Designing a nanobody against a HicB family protein

The target is a predicted nuclease of the RNase H fold, HicB family, from Eubacteriales.

Target sequence: MSVLRKQINKSLNSLPEDKLQIIYNHIKAIELSTPVTRRYNVLLEWNDDDDAGFTVTVPSLPGCISQGDTRDEALDNIKEAIECYLQANVIYGENIPDSDKYLGINWVEVTV

Starting nanobody, numbered sequentially along its chain: QVQLQESGGGLVQAGGSLTLSCAVSGLTFSNPYIGWFRQAPGKEREFVAAINTILDRTYYTDSVKGRFTISRDNAKNTVFLQMNSLKPEDTAVYYCAADSSMITRSRFRPSYYDYWGQGTQVTVSS

The predicted pose of the binder on its target:
């Protein structure tokens, strides 16, 4: 915990409730203006049909989908798709979903 | 349905300016891209600029960066292309287009845009 954070916490402990409400309102205003990094797991699927390329979905964000001709293009596009999805939530007054926990996906080979 | 109508084209001297307008109706959040494309005689339609209507993020082809600005009005019903420092190479029919996809994909490909305006001629004399 930083020195500044410790100082803020100490000051908050000494404030009466009506002053805490004022501080809370300021904190909410600052949070709305401050960028926050969030992380979401994505699933890339290669389609080798006529429209060969990648389709990317975000399991924790239903309906958030991108496509690209290459892996890099599809990943760039899903980043923008996520930003649009999250901004739409803000516009409609909904909360931005929390960051995902990391997932591991692995191959396991078996012989039958 | 998404409907698009361009205006503002004309004849202008090299170094001059024009503002193109695209009146847009029927756009939803699932259709975030409005793009400007152009087609010179004997050439294929090429990407000029696009705006993401949710993020207000803008994109430009390299040859117009610093000279052209895409924007939209307060009512979000009109998309503009401000063209400054015009060159004879900018002569083309300019088209406004909208992507109707629920899928975020490449914004610079004409084939990804489902709705097109009729086009407006821009002619830059040397």

All structures and outcomes here are computed predictions, and none comes from a laboratory measurement.

1. Q: What happens when the starting nanobody receives F29G, Y33H, I54T and S106A? A: The set is predicted to be damaging, so the starting design remains the current lead. Originally, the binder's Phe29 rests on target Ile91 and Tyr92, its Ile54 on Cys84 and Gln87, and its Tyr33 hydrogen-bonds to Glu80. The variant has no reliable pose. Lost hydrophobic surface is a plausible cause, but no substitution can be singled out.

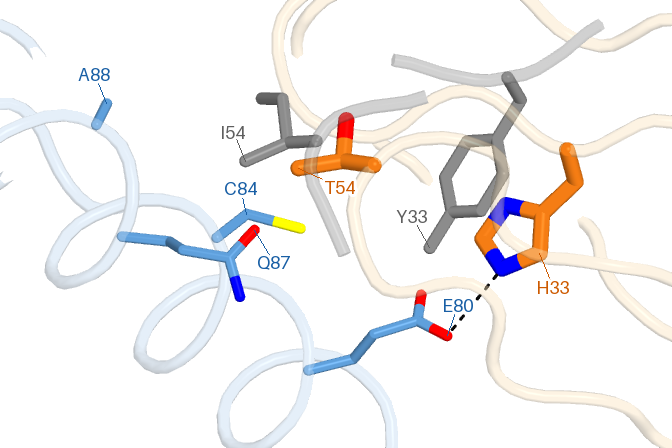
I54T and Y33H near target Glu80, Cys84 and Gln87, with old side chains gray, new ones orange and target residues blue. Dashes in these pictures mark polar contacts in a single prediction; the discussion ignores those that don't recur across predictions.

2. Q: How do R57L, T104I, S106N and R107I fare? A: Together they are predicted to be damaging. In the current lead, Arg57 forms salt bridges with target Glu80 and Glu83, and Arg107 pairs with Glu80. Hydrophobic replacements may suit this acidic patch poorly, though the design cannot be placed confidently enough to tell.

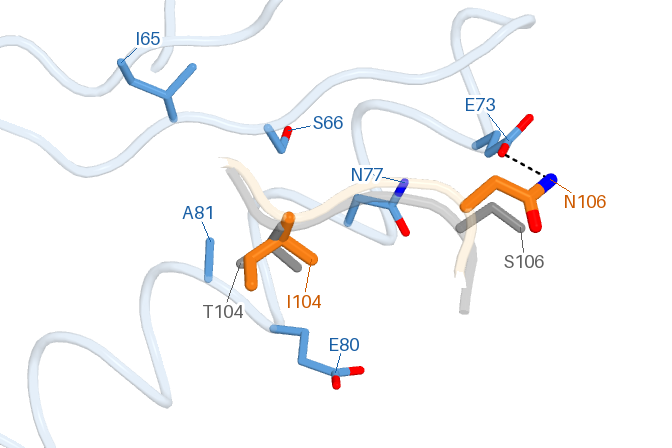
T104I and S106N near target Ile65, Glu73, Asn77 and Glu80.

3. Q: What does R105M do alone? A: It is predicted to be tolerated, with no real change, and is not kept. Binder Arg105 grazes target Gln67 and Asn77, while methionine grazes only Asn77. The binder's Thr104 loses its backbone hydrogen bonds and its Tyr33 stops packing on Glu80, but its Met102 reaches target Cys84 and its Tyr112 engages Gln67. These shifts may offset one another.

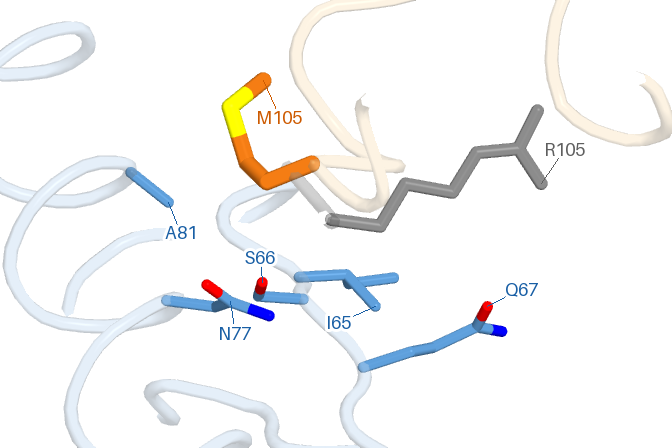
R105M beside target Gln67 and Asn77.

4. Q: What follows from M102G? A: This substitution is predicted to be advantageous and enters the current lead. Met102, in the binder's CDR3 loop, has no stable partner, and glycine only brushes target Ile65, while binder Tyr33 loses its packing on Glu80. The contacts do not explain the gain; perhaps a smaller, more flexible residue helps the loop settle.

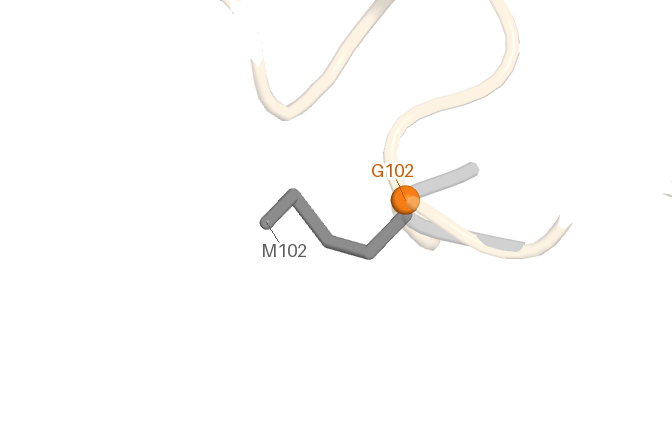
M102G, with no target residue close enough to be drawn.

5. Q: How does R105F compare with the current lead? A: It is predicted to be damaging. The new ring lies against target Ser66, and binder Phe29 gains contact with Ile91. However, binder Leu55 leaves target Gln87 and binder Ile103 leaves Gln67. Accommodating the ring may disturb more useful packing than it adds.

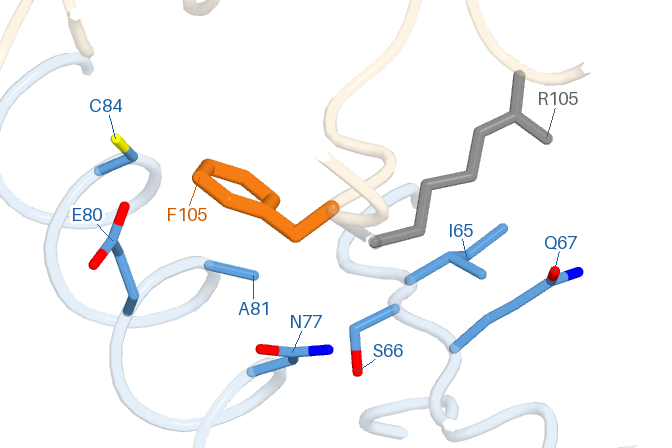
R105F near target Ile65, Ser66, Gln67 and Asn77.

6. Q: What about R57A, Y59L, S106P and R109N? A: This combination is predicted to be strongly damaging. It removes the binder groups behind Arg57's salt bridges to target Glu80 and Glu83, Tyr59's hydrogen bond to Glu80, and Arg109's salt bridge to Asp69. No dependable pose emerges, so a poorer match to these acids is only an inference, and proline might also distort CDR3.

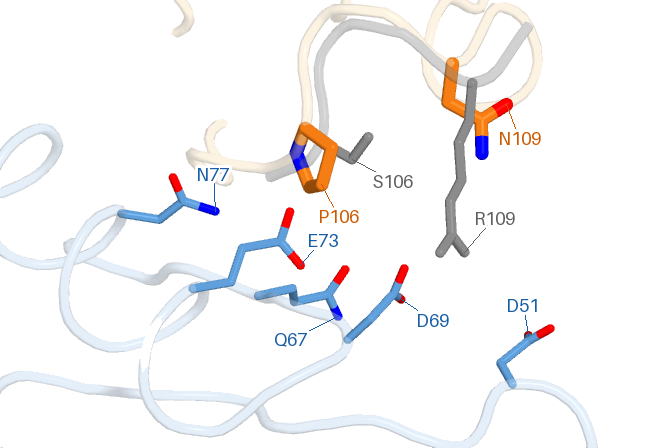
S106P and R109N near target Asp69, Glu73 and Asn77.

7. Q: Where do Y33L, R57P, R107K and Y112G take the design? A: They are predicted to be severely damaging as a group, and the new contacts are uncertain. Leucine cannot reproduce binder Tyr33's hydrogen bond to target Glu80, and proline lacks Arg57's charge while constraining the CDR2 backbone. Either could contribute, but the individual effects are not separated.

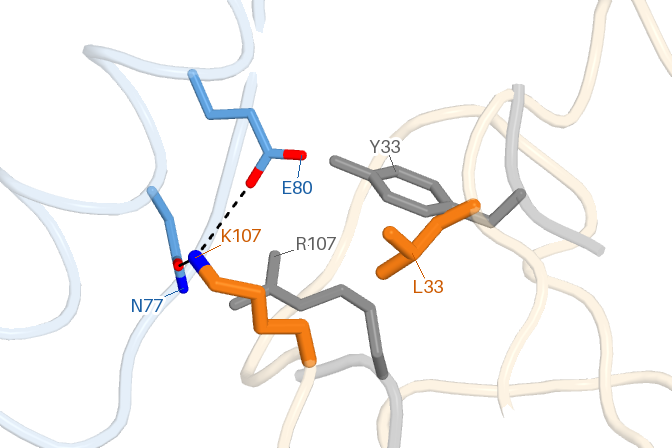
R107K and Y33L near target Asn77 and Glu80.

8. Q: What does R107K do by itself? A: It is predicted to be advantageous and joins M102G in the current lead. Lysine keeps arginine's salt bridge to target Glu80 but gives up its hydrogen bond to Asn77. Binder Asn52 and Leu55 also lose contact with Glu80, so the contacts offer no clear reason for the gain. A damaging group can evidently conceal a useful substitution.

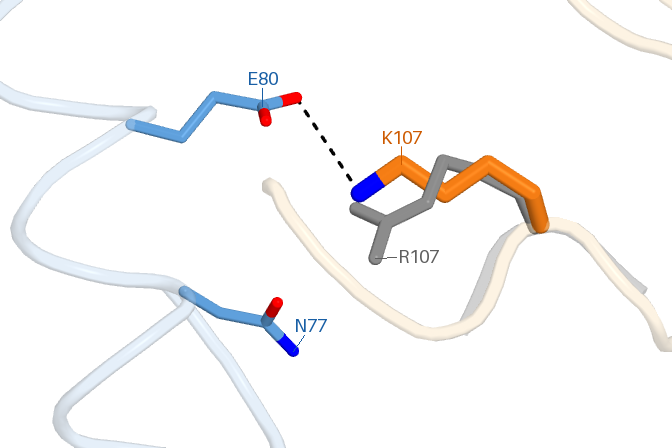
R107K beside target Asn77 and Glu80.

9. Q: How does the interface respond to L55Y? A: The change is predicted to be strongly damaging. Leu55, in the binder's CDR2, sits against Glu83 and Cys84 on the target helix. Tyrosine lies on Gln87 instead, and binder Arg57 loses its salt bridge to Glu80. The ring is probably too bulky for leucine's place.

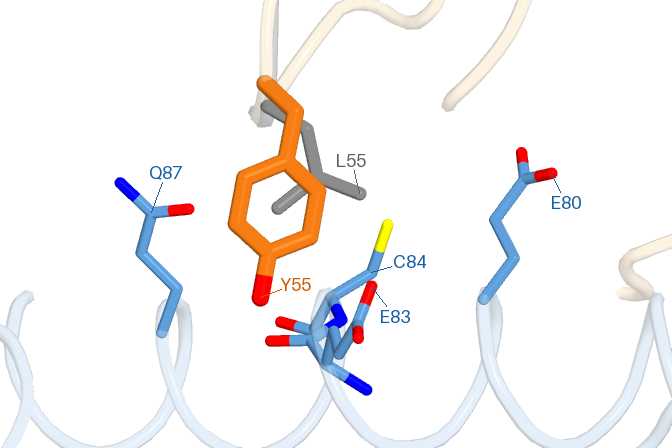
L55Y beside target Glu80, Glu83, Cys84 and Gln87.

10. Q: What is the effect of I103L? A: It is predicted to be severely damaging. Binder Ile103 spans Ile65, Ser66 and Gln67 of the target strand, whereas leucine reaches only Ile65. Target Glu80 regains a hydrogen bond from binder Asn52 but loses contact with Arg57 and Thr104. Isoleucine branches next to the backbone, which favors an extended chain and may fit this strand better.

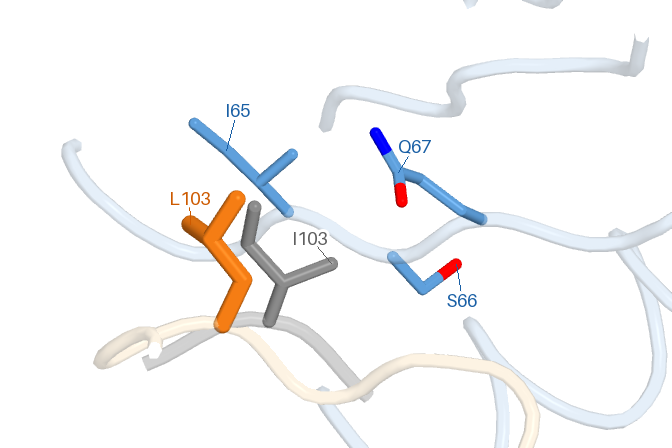
I103L beside target Ile65, Ser66 and Gln67.

11. Q: What comes of N31D, P32I, T104V and S106N? A: The set is predicted to be advantageous, and all four pass into the current lead. Like threonine, binder Val104 makes backbone hydrogen bonds with target Ile65 and Gln67 and nestles against Asn77, Glu80 and Ala81. Binder positions 31 and 32 still lack stable contacts, and 106 still skims Glu73 and Asn77. Target Glu80 regains its hydrogen bond with binder Asn52 but loses its salt bridges to Arg57 and Lys107. Nonpolar valine may suit Ala81, but the gain cannot be assigned to any one substitution.

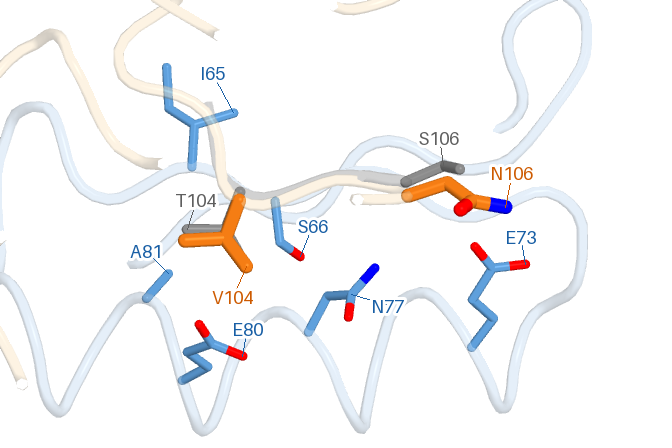
T104V and S106N near target Ile65, Glu73, Asn77 and Ala81.

12. Q: How do Y59N, G102T, R105E and R109E fare? A: They are predicted to be strongly damaging, leaving no trustworthy pose. Binder Arg109 pairs with target Asp69 in the current lead, so glutamate there could turn attraction into repulsion. Shortening binder Tyr59, a partner of Glu80, or restoring a side chain at 102 could also matter.

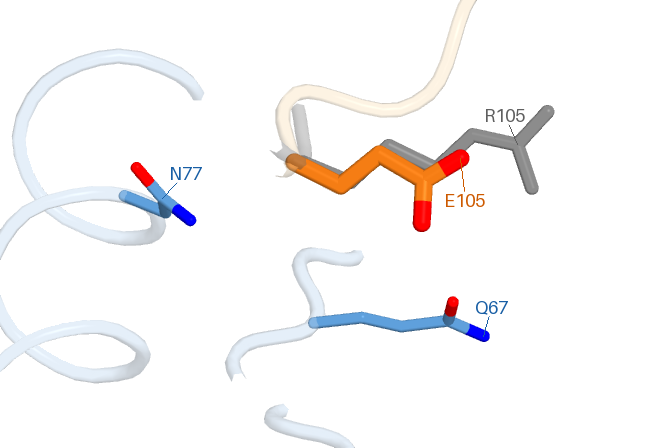
R105E near target Gln67 and Asn77.

13. Q: What happens with F29M, N52D, L55Y and I103G? A: This group is predicted to be severely damaging, and its placement is unresolved. Glycine removes the binder side chain covering the target strand, aspartate puts a negative charge where Asn52 bonds to target Glu80, and methionine replaces the ring on target Ala88, Ile91 and Tyr92. Any of these may add to the cost seen earlier for L55Y.

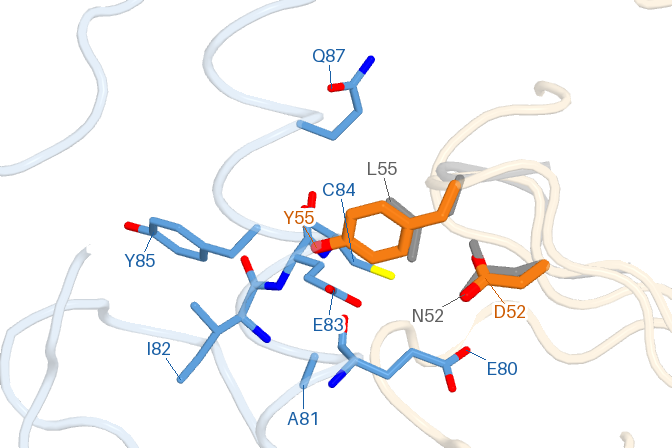
L55Y and N52D, laid onto the earlier design's pose, near target Glu80, Glu83, Cys84 and Gln87.

14. Q: What do V104I, N106S, R109K and Y112N do together? A: They are predicted to be damaging, although the contacts do not show why. Binder Ile104 retains valine's backbone bonds and packing, Ser106 stays at the fringe, Lys109 still pairs with target Asp69, and position 112 remains unengaged. Subtle differences in size or reach may be responsible.

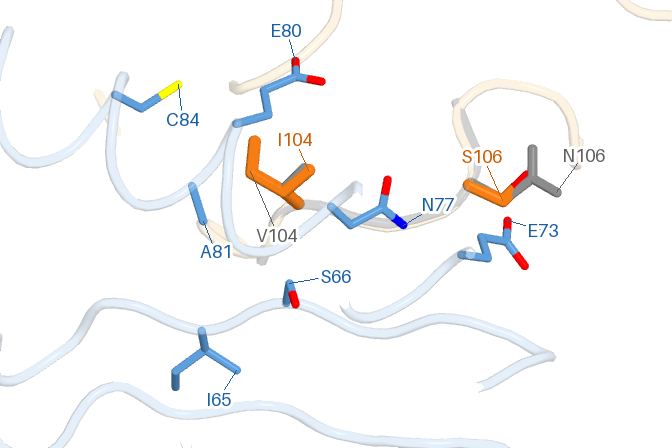
V104I and N106S near target Ile65, Glu73, Asn77 and Ala81.

15. Q: How does a design with L55E, R57K, R105V and N106K compare? A: The substitutions are predicted to be strongly damaging. Binder Leu55 lies against target Glu83, Cys84 and Gln87, with Arg57 also pairing with Glu83. Glutamate at 55 would bring like charges together, a possible cause that cannot be checked without a reliable pose.

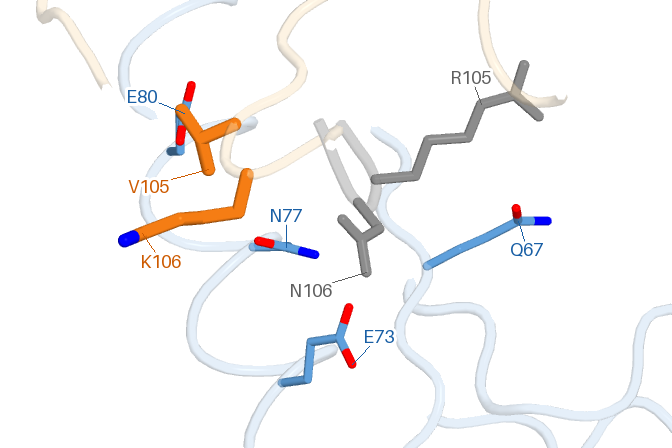
N106K and R105V, laid onto the earlier design's pose, near target Gln67, Glu73 and Asn77.

16. Q: What results from N52L, L55I, Y59W and N106R? A: The combination is predicted to be severely damaging, and its geometry is uncertain. Binder Asn52 and Tyr59 hydrogen-bond to target Glu80 in the current lead. Leucine's side chain cannot do so, and tryptophan holds its donor elsewhere, so the loss may partly reflect a disrupted polar network.

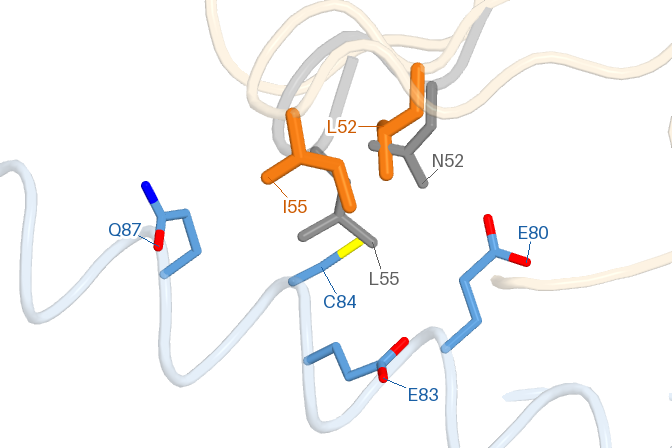
L55I and N52L near target Glu80, Glu83, Cys84 and Gln87.

17. Q: What does Y112N do on its own? A: It is predicted to be tolerated, making little difference, and the current lead stands. Neither residue at binder position 112 holds a stable target contact. This suggests that the loss in design 14 involves its other substitutions.

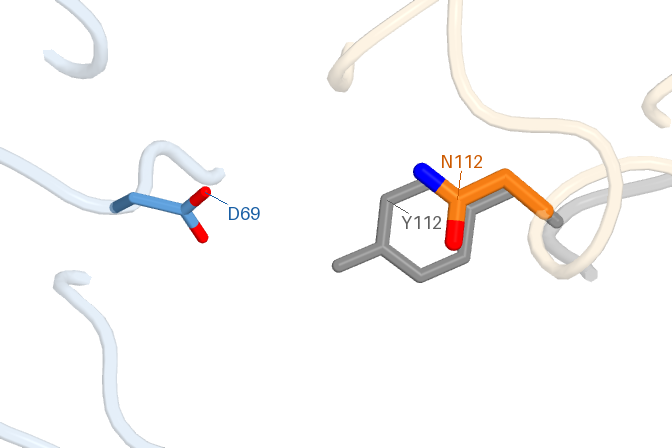
Y112N near target Asp69.

The best overall is design 11, carrying N31D, P32I, M102G, T104V, S106N and R107K. It is predicted to be far better than the start, with moderate confidence in its modelled interface.

Final sequence: QVQLQESGGGLVQAGGSLTLSCAVSGLTFSDIYIGWFRQAPGKEREFVAAINTILDRTYYTDSVKGRFTISRDNAKNTVFLQMNSLKPEDTAVYYCAADSSGIVRNKFRPSYYDYWGQGTQVTVSS

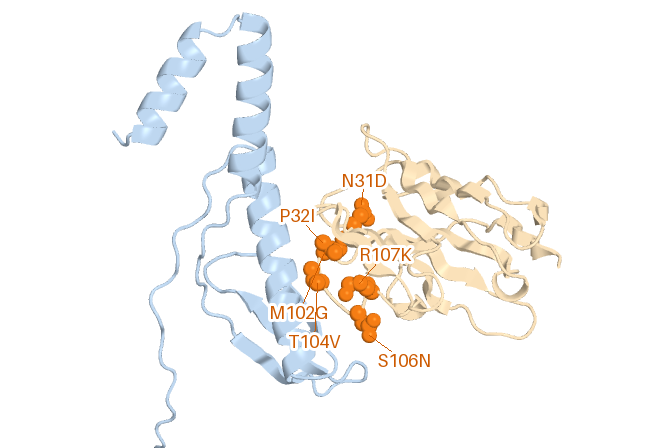
The whole final complex, with the target pale blue, the binder pale orange and side chains that differ from the start as orange spheres.

The predictions favor a binder that fits closely against both the target's strand and its helix. Along the strand from Ile65 to Gln67, they prefer isoleucine to leucine at binder position 103, beside a compact residue such as Val104 whose backbone pairs with the strand. Along the helix, they favor Leu55 against target Glu83 and Cys84, with binder Ile54 and Phe29 extending the hydrophobic contact toward target Tyr92.

The target's acids appear to want hydrogen-bond donors and positive charges: binder Tyr33, Asn52 and Tyr59 for Glu80, Arg57 for Glu83, and Arg109 for Asp69. These positions, like 29 and 54, change only in groups, so their individual importance is uncertain. Single substitutions support glycine at binder position 102 and lysine at 107, while 105 accepts methionine and 112 accepts asparagine. The predictions argue against tyrosine at 55 and phenylalanine at 105 and, more tentatively, against removing the partners of the target's acids or facing those acids with negative charges.